# Substitutions in an antibody Fv directed at a TUDOR domain protein

The target was the hypervirulence associated protein TUDOR domain-containing protein.

Target sequence: MSEEFKQGDKVEWKTSQGKTTGEVEKKLTSPTEIKGHHVAASKDHPEYLVKSEKTGKEAAHKPDALDKVEE

Starting Fv, numbered sequentially along each chain: VH: EVQLVESGGGLVQPGRSLRLSCTASGFTLSGKKMDWVRQAPGKGLEWVAEIVQRGDKIHTEYAESVKGRFTISRDDSKSIVYLQMNSLRTEDTALYYCTRRYSKKTPSGLINGMAVWGKGTTVTVSS VL: DIQMTQSPSSVSASVGDRVTITCRASQSVEDYLNWYQQKPGKAPKLLIYKATNLQSGVPSRFSGSGSGTDFTLTISSLQPEDFASYFCQQDFFLRYTFGGGTKVEME

Folding the sequences together gives this model.
């Protein structure tokens, strides 16, 4: 496994609507629901709850969709 | 001193292949966002490809003009980024730059952009 | 892919002149717009990131403004070392794009 994300890490991700920046809130290792969307996270396939810096909206993202911002 | 040095350019015939290398020094390559940018003689800048670590996978993206022909890769243990260029065309003739793209938090905000550039290596595709 | 249109393609100017270069994006890129300077025979140099922020070591005569689709690079009093080509670049969408460039040359 490459680097893990941790709470407070600043991250970027890109959607069809462009770049978004935000912060990791927590690691998700079991199925859950985020803002009405099912998140099929597991210990083998974790996801990360992130909060958009600009909008404050939360979403779950797989680690291969997130870019870490350097300190 | 942070430095990027490109190599592997040359004169080749259309349809042939070249592999460019970009050797990084003065920083740890692992975890860094790297790009290739090219500039045809007397023309502007054209982004070619990116490579970045995402989770336990390597993410790459390509300009439409090179997708399917070029492959960007990295060997972090050697501090080298590669650009494999297959099925070369005359319009691929350019000076090829290796760049490090910053996404970096500072007290004044978020730095974004291609902050480190090499001197480039020239690729000429001609009959 | 998003189009980045720079104007003018070239400008003739004298030392001391105020020079303004514009960059228009075909869709909003918010403030994810960078400016680069390239002198003949040299690699590009990052001047401005996130539309308005000067990169370290860049003289204060350079400034950037704009957001969304319309951006401006201004050189308040042109110096001899500022004769160069200037490129905008968006870093908002999946594939990065540069403007076509603006050559600032001696009148």
């Amino acid at each position: 496994m490459s680097e893990e994300f941790k709470q407070g890490d600043k991250v970027e991700w890109k959607t069809s609507q462009g770049k978004t920046t935000g912060e990791v809130e927590k690691k998700l290792t079991s199925p859950t629901e985020i803002k009405g969307h099912h998140v099929a996270a597991s210990k083998d396939h974790p996801e990360y709850l992130v909060k958009s810096e600009k909008t404050g909206k939360e979403a779950a993202h797989k680690p291969d969709a997130l870019d870490k911002v350097e300190e | 001193e942070v430095q990027l040095v490109e190599s592997g350019g040359g004169l080749v015939q259309p349809g042939r292949s070249l592999r460019l290398s970009c050797t990084a020094s003065g920083f740890t390559l692992s975890g860094k966002k790297m790009d290739w940018v090219r500039q045809a003689p007397g023309k502007g800048l054209e982004w070619v490809a990116e490579i970045v670590q995402r989770g336990d996978k390597i993410h790459t993206e390509y300009a439409e003009s090179v997708k399917g022909r070029f492959t960007i890769s990295r060997d972090d243990s050697k501090s080298i980024v590669y650009l494999q260029m297959n099925s070369l065309r005359t319009e691929d003739t350019a000076l090829y730059y290796c760049t490090r793209r910053y996404s970096k938090k500072t007290p004044s905000g978020l730095i974004n952009g291609m902050a480190v550039w090499g001197k480039g290596t020239t690729v000429t595709v001609s009959s | 892919d998003i189009q980045m249109t720079q104007s003018p393609s070239s400008v003739s100017a004298s030392v001391g002149d105020r020079v303004t270069i514009t960059c228009r994006a075909s869709q909003s890129v918010e403030d994810y717009l960078n400016w680069y300077q390239q002198k003949p025979g040299k690699a590009p140099k990052l001047l401005i990131y996130k539309a308005t922020n000067l990169q370290s070591g860049v003289p204060s005569r350079f400034s950037g403004s704009g957001s969304g689709t319309d951006f401006t690079l201004t050189i308040s009093s042109l110096q001899p070392e500022d004769f160069a080509s200037y490129f905008c670049q968006q870093d908002f969408f999946l594939r990065y794009t540069f403007g076509g460039g603006t050559k600032v040359e001696m009148e």

All structures and binding effects described here were predicted by computation, and none was measured in a laboratory.

## Candidate 1: heavy p.Leu110Ile

Heavy Leu110, in CDR-H3, rested against target Val69. Replacing it with isoleucine was predicted to strengthen binding, and this candidate became the parent sequence. Ile110 touched target Lys10 as well as Val69, while heavy Asn112 switched its hydrogen bond from target Lys19 to Glu12. Branching closer to the backbone probably fitted this surface better.

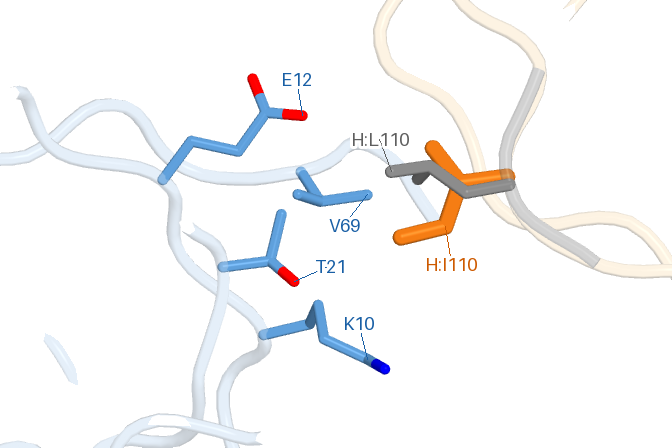
Heavy p.Leu110Ile with target Lys10, Glu12, Thr21 and Val69, showing the old side chain in gray, the new in orange and the target residues in blue. The close-ups each come from a single predicted structure, whose polar contacts are dashed; a bond that most other predictions lack is treated as absent in the text.

## Candidate 2: heavy p.Gln53Ile

In CDR-H2, heavy Gln53 only grazed target Asp67. Isoleucine left predicted affinity essentially unchanged and was not adopted. Its contact with target Glu3 was equally faint, suggesting that this position contributed little.

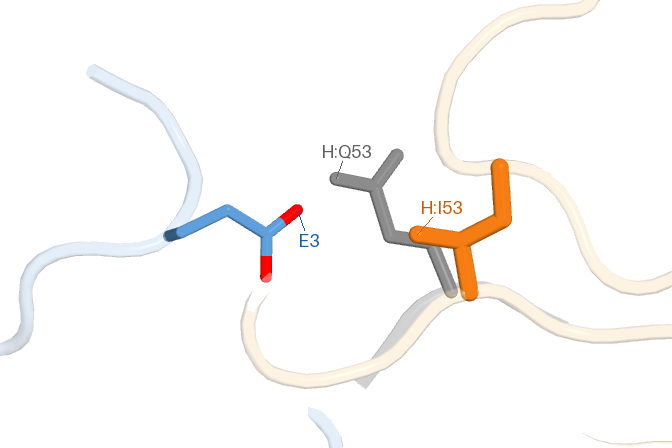
Heavy p.Gln53Ile with target Glu3.

## Candidate 3: heavy p.Arg100Ser

Heavy Arg100 of CDR-H3 formed a salt bridge with target Glu70. The serine candidate was a far poorer predicted binder and was discarded. It could not be placed reliably on the target, but a short, neutral side chain presumably could not replace the charge pair.

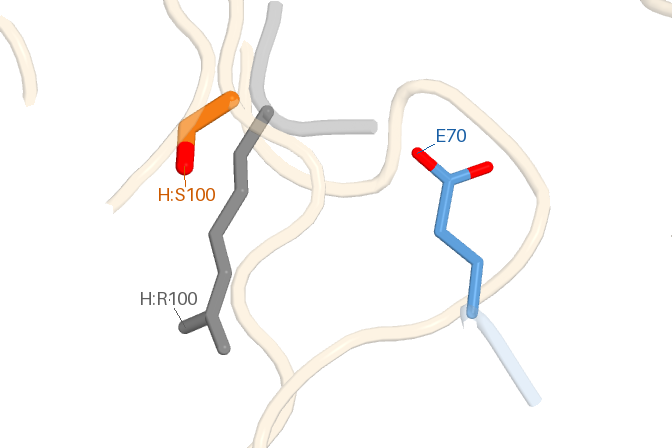
Heavy p.Arg100Ser with target Glu70.

## Candidate 4: heavy p.Gly31His

Heavy Gly31, in CDR-H1, had no consistent contact with the target. Histidine was expected to enhance affinity and entered the parent sequence. It lay against target Glu3 and hydrogen-bonded to it, a likely source of the gain. Elsewhere, heavy Lys33 gained a salt bridge to target Glu12 and heavy His59 a hydrogen bond to the target Asp64 backbone, although heavy Lys105 lost its packing against target Glu71.

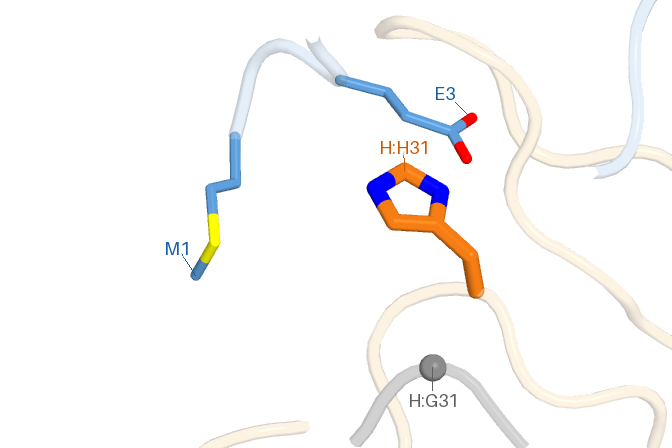
Heavy p.Gly31His with target Met1 and Glu3.

## Candidate 5: heavy p.Gly55Lys

Heavy Gly55 of CDR-H2 brushed target Glu3, Pro63 and Asp64. Lysine was predicted to weaken binding greatly, so glycine stayed. The new residue pressed against target Pro63 and Asp64, where it may have crowded the loop. It may also have strained a backbone conformation that suited glycine.

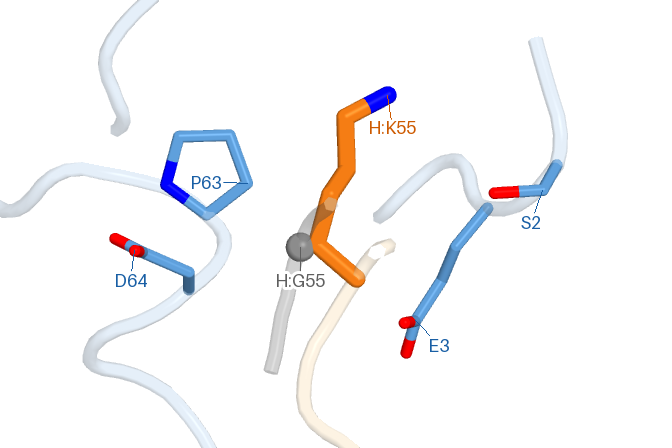
Heavy p.Gly55Lys with target Ser2, Glu3, Pro63 and Asp64.

## Candidate 6: heavy p.Ile110Val

Heavy Ile110 contacted target Lys10 and Val69. Shortening it to valine was expected to reduce affinity, and isoleucine was retained. Like leucine before it, valine reached only Val69, suggesting that spanning both target residues required isoleucine's length as well as its branching.

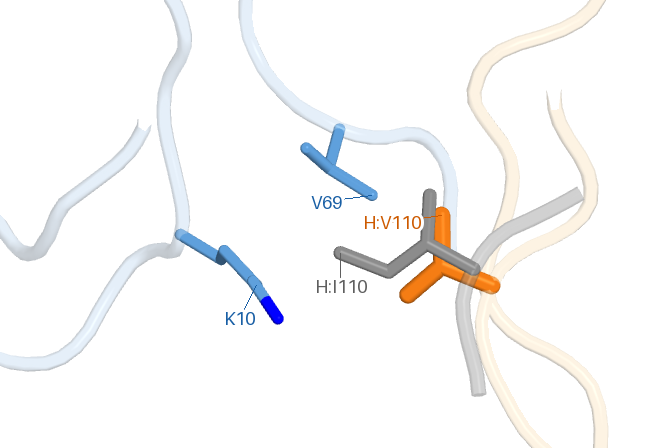
Heavy p.Ile110Val with target Lys10 and Val69.

## Candidate 7: heavy p.Lys33His

In CDR-H1, heavy Lys33 formed a salt bridge with target Glu12 and lay against Asp67. Histidine made a poorer predicted binder and was set aside. It merely skimmed target Asp67, and heavy His59 lost its bond to target Asp64. A shorter, mostly neutral side chain probably served this acidic patch less well.

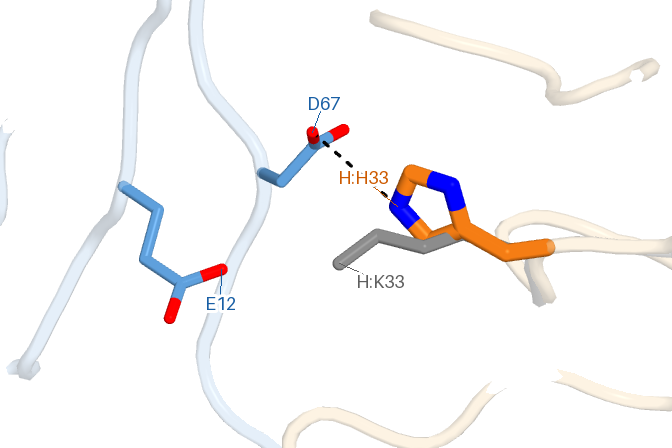
Heavy p.Lys33His with target Glu12 and Asp67.

## Candidate 8: heavy p.Lys104Phe

Heavy Lys104, in CDR-H3, lay along target Glu70 and Glu71. Phenylalanine was predicted to diminish binding and was not kept. It preserved both contacts, so the cost may have come from removing a positive charge beside two acidic residues. Heavy Arg54 also came near the similarly charged target Lys14.

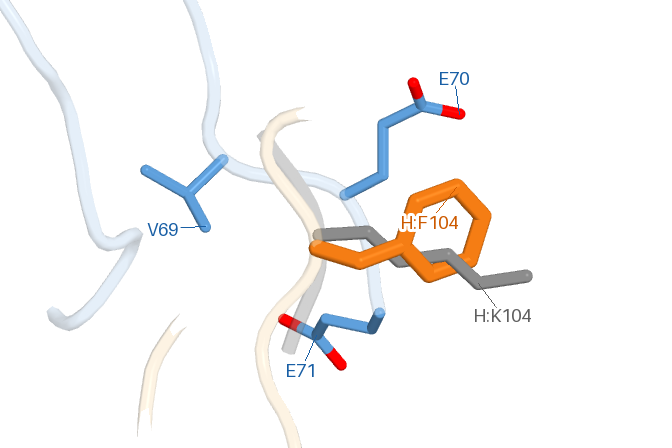
Heavy p.Lys104Phe with target Val69, Glu70 and Glu71.

## Candidate 9: heavy p.Ser103Arg

Heavy Ser103 of CDR-H3 hydrogen-bonded to target Glu12 and, backbone to backbone, to Glu70. Arginine was expected to reduce affinity sharply, leaving the parent sequence unchanged. It kept the backbone bond, touched target Glu12 and formed a salt bridge with Asp67, but the Glu12 hydrogen bond disappeared. Heavy His31, heavy Lys105 and light Leu94 also lost contacts, suggesting that the added bulk disturbed the wider interface.

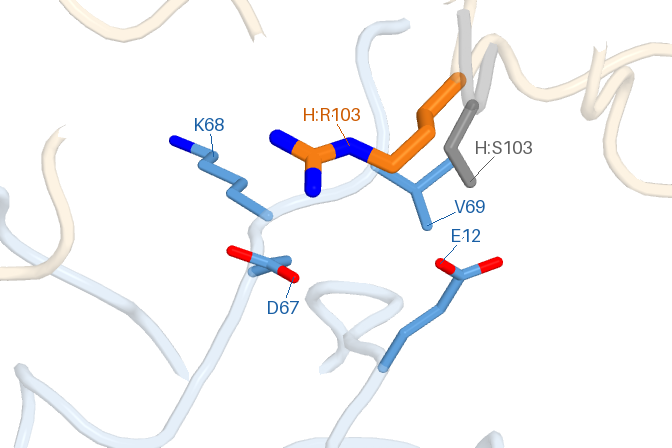
Heavy p.Ser103Arg with target Glu12, Asp67, Lys68 and Val69.

## Candidate 10: heavy p.Lys105Tyr

Heavy Lys105, in CDR-H3, shared a backbone hydrogen bond with target Glu70 and a salt bridge with Glu71. Tyrosine gave a much poorer predicted binder and was dropped. It retained the backbone bond and settled against target Lys10, Val69 and Glu71. Aromatic packing apparently could not replace a flexible, positive side chain near the target's acidic end.

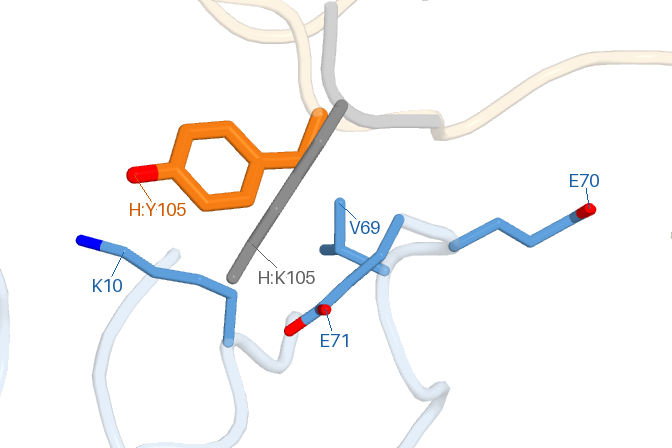
Heavy p.Lys105Tyr with target Lys10, Val69, Glu70 and Glu71.

## Candidate 11: heavy p.Gly55Ala/p.Arg100Thr/p.Ser103Arg and light p.Phe92Trp

Heavy Gly55 grazed target Glu3, Pro63 and Asp64, heavy Arg100 paired with target Glu70, and heavy Ser103 bonded to target Glu12 and Glu70. Light Phe92, in CDR-L3, covered target Gln17, Gly18 and Lys19. Together, the four substitutions were predicted to weaken binding severely, and none was carried forward.

Heavy Ala55 leaned on target Pro63 and Asp64, while heavy Thr100 and Arg103 made no lasting contact. Light Trp92 traded a backbone hydrogen bond with target Lys19 for a bond to the Gln17 backbone. All three heavy positions had fared badly when changed singly, so tryptophan's own effect remained unknown.

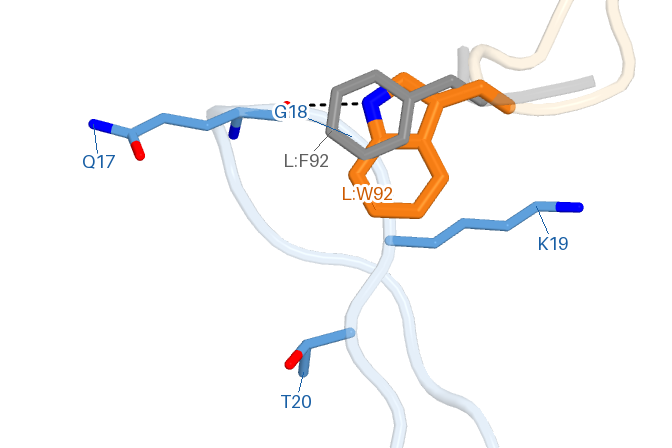
Light p.Phe92Trp with target Gln17, Gly18, Lys19 and Thr20.

## Candidate 12: heavy p.Lys33Tyr

Heavy Lys33 engaged target Glu12 and Asp67. With tyrosine in its place, binding was predicted to diminish greatly, so lysine remained. No dependable model of the complex emerged, although a bulky, neutral ring plausibly suited this acidic site poorly.

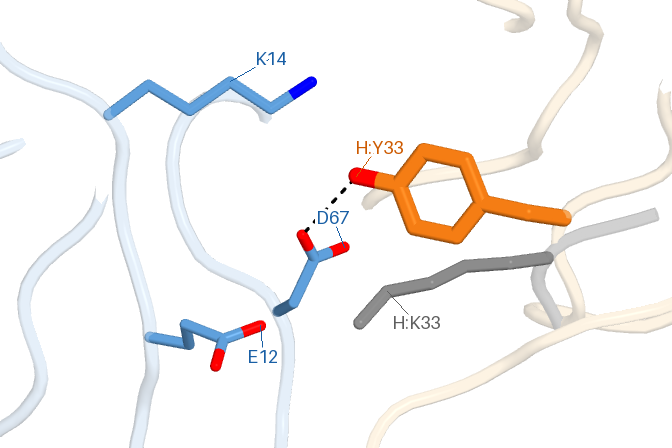
Heavy p.Lys33Tyr with target Glu12, Lys14 and Asp67.

## Candidate 13: heavy p.Gln53Pro/p.Asp56Ser/p.Lys104Leu/p.Lys105Ser

In CDR-H2, heavy Gln53 had no regular partner and heavy Asp56 brushed target Met1 and Ser2. Heavy Lys104 and Lys105 both engaged target Glu70 and Glu71. The combination was expected to reduce affinity and was not adopted.

Heavy Pro53 grazed target Asp67, and the heavy Ser56 backbone bonded to target Glu4. Heavy Ser105 hydrogen-bonded to target Lys10, but neither it nor heavy Leu104 reached target Glu71. Losing two positive charges may have mattered, as may the broken salt bridge between heavy Lys33 and target Glu12, but no substitution was isolated.

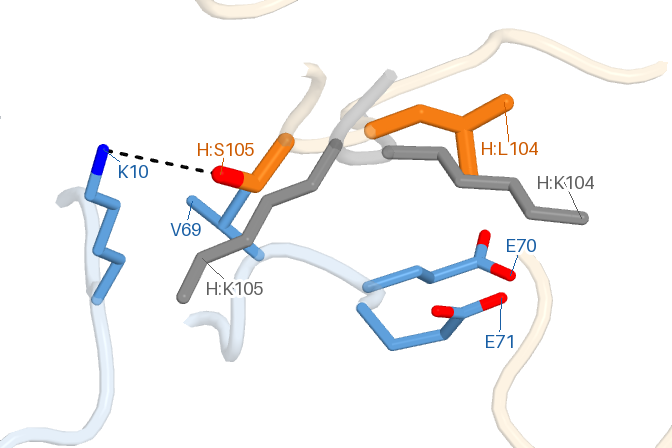
Heavy p.Lys104Leu/p.Lys105Ser with target Lys10, Val69, Glu70 and Glu71.

## Candidate 14: heavy p.Lys33Glu

This substitution reversed the charge of heavy Lys33, the partner of target Glu12 and Asp67. It was predicted to weaken binding, and the parent sequence stood. Glutamate made no persistent contact, probably because the acidic patch repelled it. Heavy Arg101 took up a salt bridge with target Glu12, perhaps cushioning the loss.

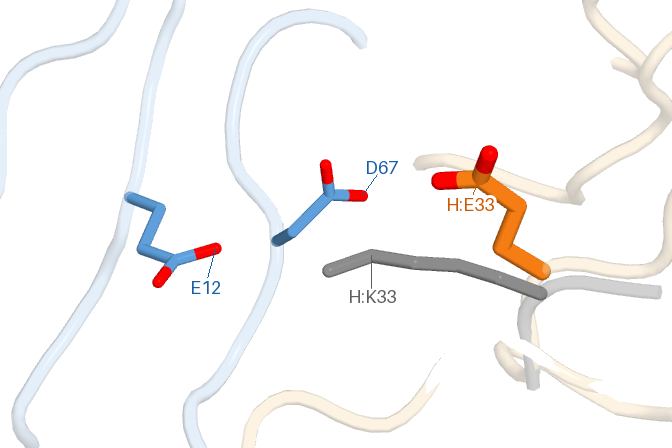
Heavy p.Lys33Glu with target Glu12 and Asp67.

## Candidate 15: heavy p.Ile111Leu

Heavy Ile111, in CDR-H3, had no stable contact with the target. Leucine was predicted to boost binding and joined the parent sequence. It likewise lacked a target partner, so its own contacts did not explain the result. Heavy Lys105 regained its packing against target Glu71, possibly through a small adjustment of the loop.

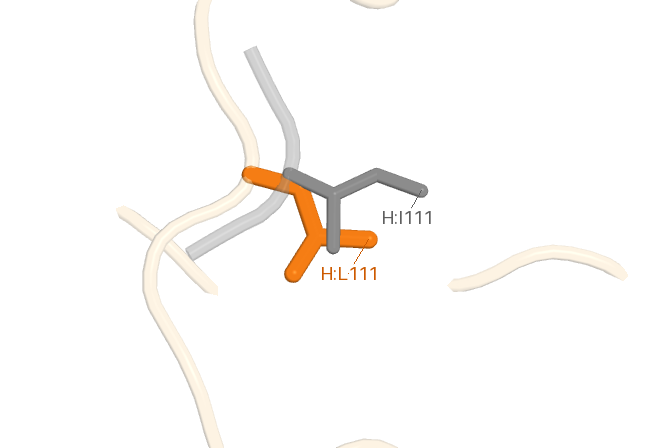
Heavy p.Ile111Leu, with no target residue near enough to be drawn.

## Candidate 16: heavy p.Gly55Glu

Heavy Gly55 lightly touched target Pro63 and Asp64. The glutamate candidate was a poorer predicted binder and was passed over. Glu55 packed against both residues and hydrogen-bonded to target Ser2. Because side chains of either charge had been unfavorable, limited space or backbone geometry seemed the likelier cause.

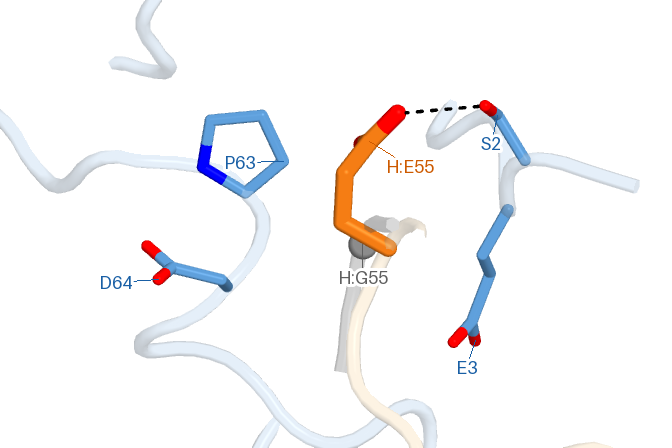
Heavy p.Gly55Glu with target Ser2, Glu3, Pro63 and Asp64.

## Candidate 17: heavy p.Asp56Ser/p.Arg101Gln/p.Lys105Arg and light p.Phe93Arg

Heavy Asp56 skimmed target Met1 and Ser2, and heavy Arg101 of CDR-H3 had no consistent partner. Heavy Lys105 engaged target Lys10, Glu70 and Glu71, while light Phe93 of CDR-L3 rested on target Gly18. This set was expected to enhance affinity, and the candidate became the parent sequence.

Heavy Ser56 and Gln101 grazed target Ser2 and Lys19, respectively, and light Arg93 still met target Gly18. Heavy Arg105 kept the backbone bond to target Glu70 but lost Glu71 and lay against the like-charged Lys10. Light Asp91 also lost its salt bridge to target Lys19. These contacts did not account for the gain, and no single substitution could be credited.

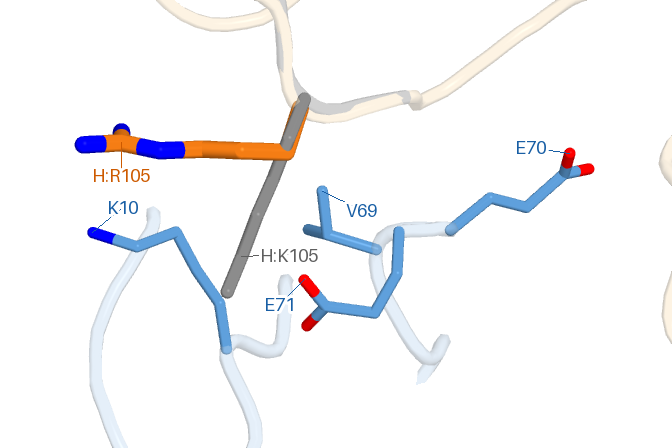
Heavy p.Lys105Arg with target Lys10, Val69, Glu70 and Glu71.

## Candidate 18: light p.Asp91Lys

Light Asp91, in CDR-L3, hydrogen-bonded through its backbone to target Lys19. Lysine was predicted to diminish binding drastically and was rejected. The placement of this candidate was uncertain, but repulsion from target Lys19 was a plausible cause.

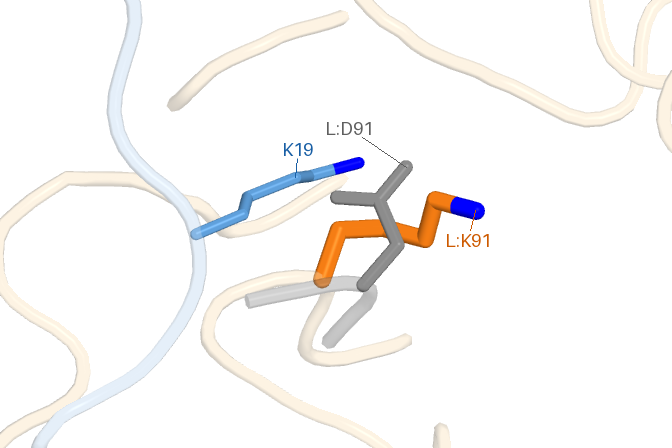
Light p.Asp91Lys, overlaid on the pose of the parent sequence, with target Lys19.

## The resulting design

Candidate 17 was the best overall, a far better predicted binder than the starting Fv, with a confidently modelled interface. It carried heavy p.Gly31His/p.Asp56Ser/p.Arg101Gln/p.Lys105Arg/p.Leu110Ile/p.Ile111Leu and light p.Phe93Arg.

Final sequence: VH: EVQLVESGGGLVQPGRSLRLSCTASGFTLSHKKMDWVRQAPGKGLEWVAEIVQRGSKIHTEYAESVKGRFTISRDDSKSIVYLQMNSLRTEDTALYYCTRQYSKRTPSGILNGMAVWGKGTTVTVSS VL: DIQMTQSPSSVSASVGDRVTITCRASQSVEDYLNWYQQKPGKAPKLLIYKATNLQSGVPSRFSGSGSGTDFTLTISSLQPEDFASYFCQQDFRLRYTFGGGTKVEME

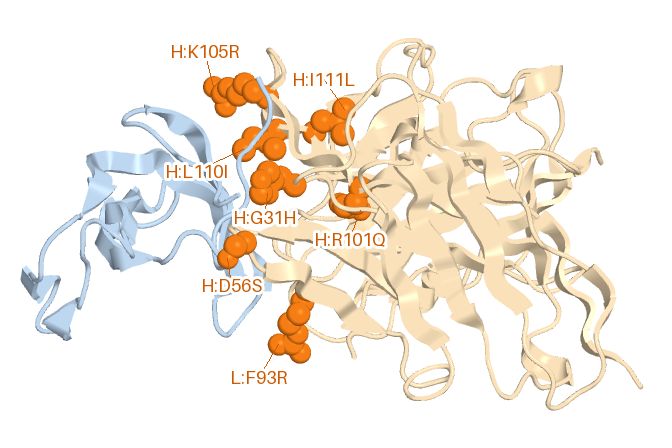
The whole final complex, with the target in pale blue, the Fv in pale orange and the side chains that differ from the start as orange spheres.

## What the predictions favored

The predictions favored positive side chains facing the target's acidic loop residues: heavy Lys33 and Arg54 at target Asp67, heavy Lys57 at target Asp64, and heavy Arg100 and Lys104 at target Glu70. The preferred designs kept lysine or arginine at heavy position 105, whose backbone joined that of heavy Ser103 in bonding to target Glu70.

They also favored histidine at heavy 31 against target Glu3, isoleucine at heavy 110 across target Lys10 and Val69, and leucine at heavy 111. The light chain met the target's basic residues with acidic ones, Glu30 at target Lys54 and Asp91 near target Lys19, while light Phe92 covered target Gln17 and Gly18.

The predictions argued against enlarging heavy Gly55 or Ser103, removing the positive charge at heavy 33 or 100, placing aromatic rings at heavy 33, 104 or 105, and making light 91 positive. Extra contacts did not compensate where size or charge appeared mismatched.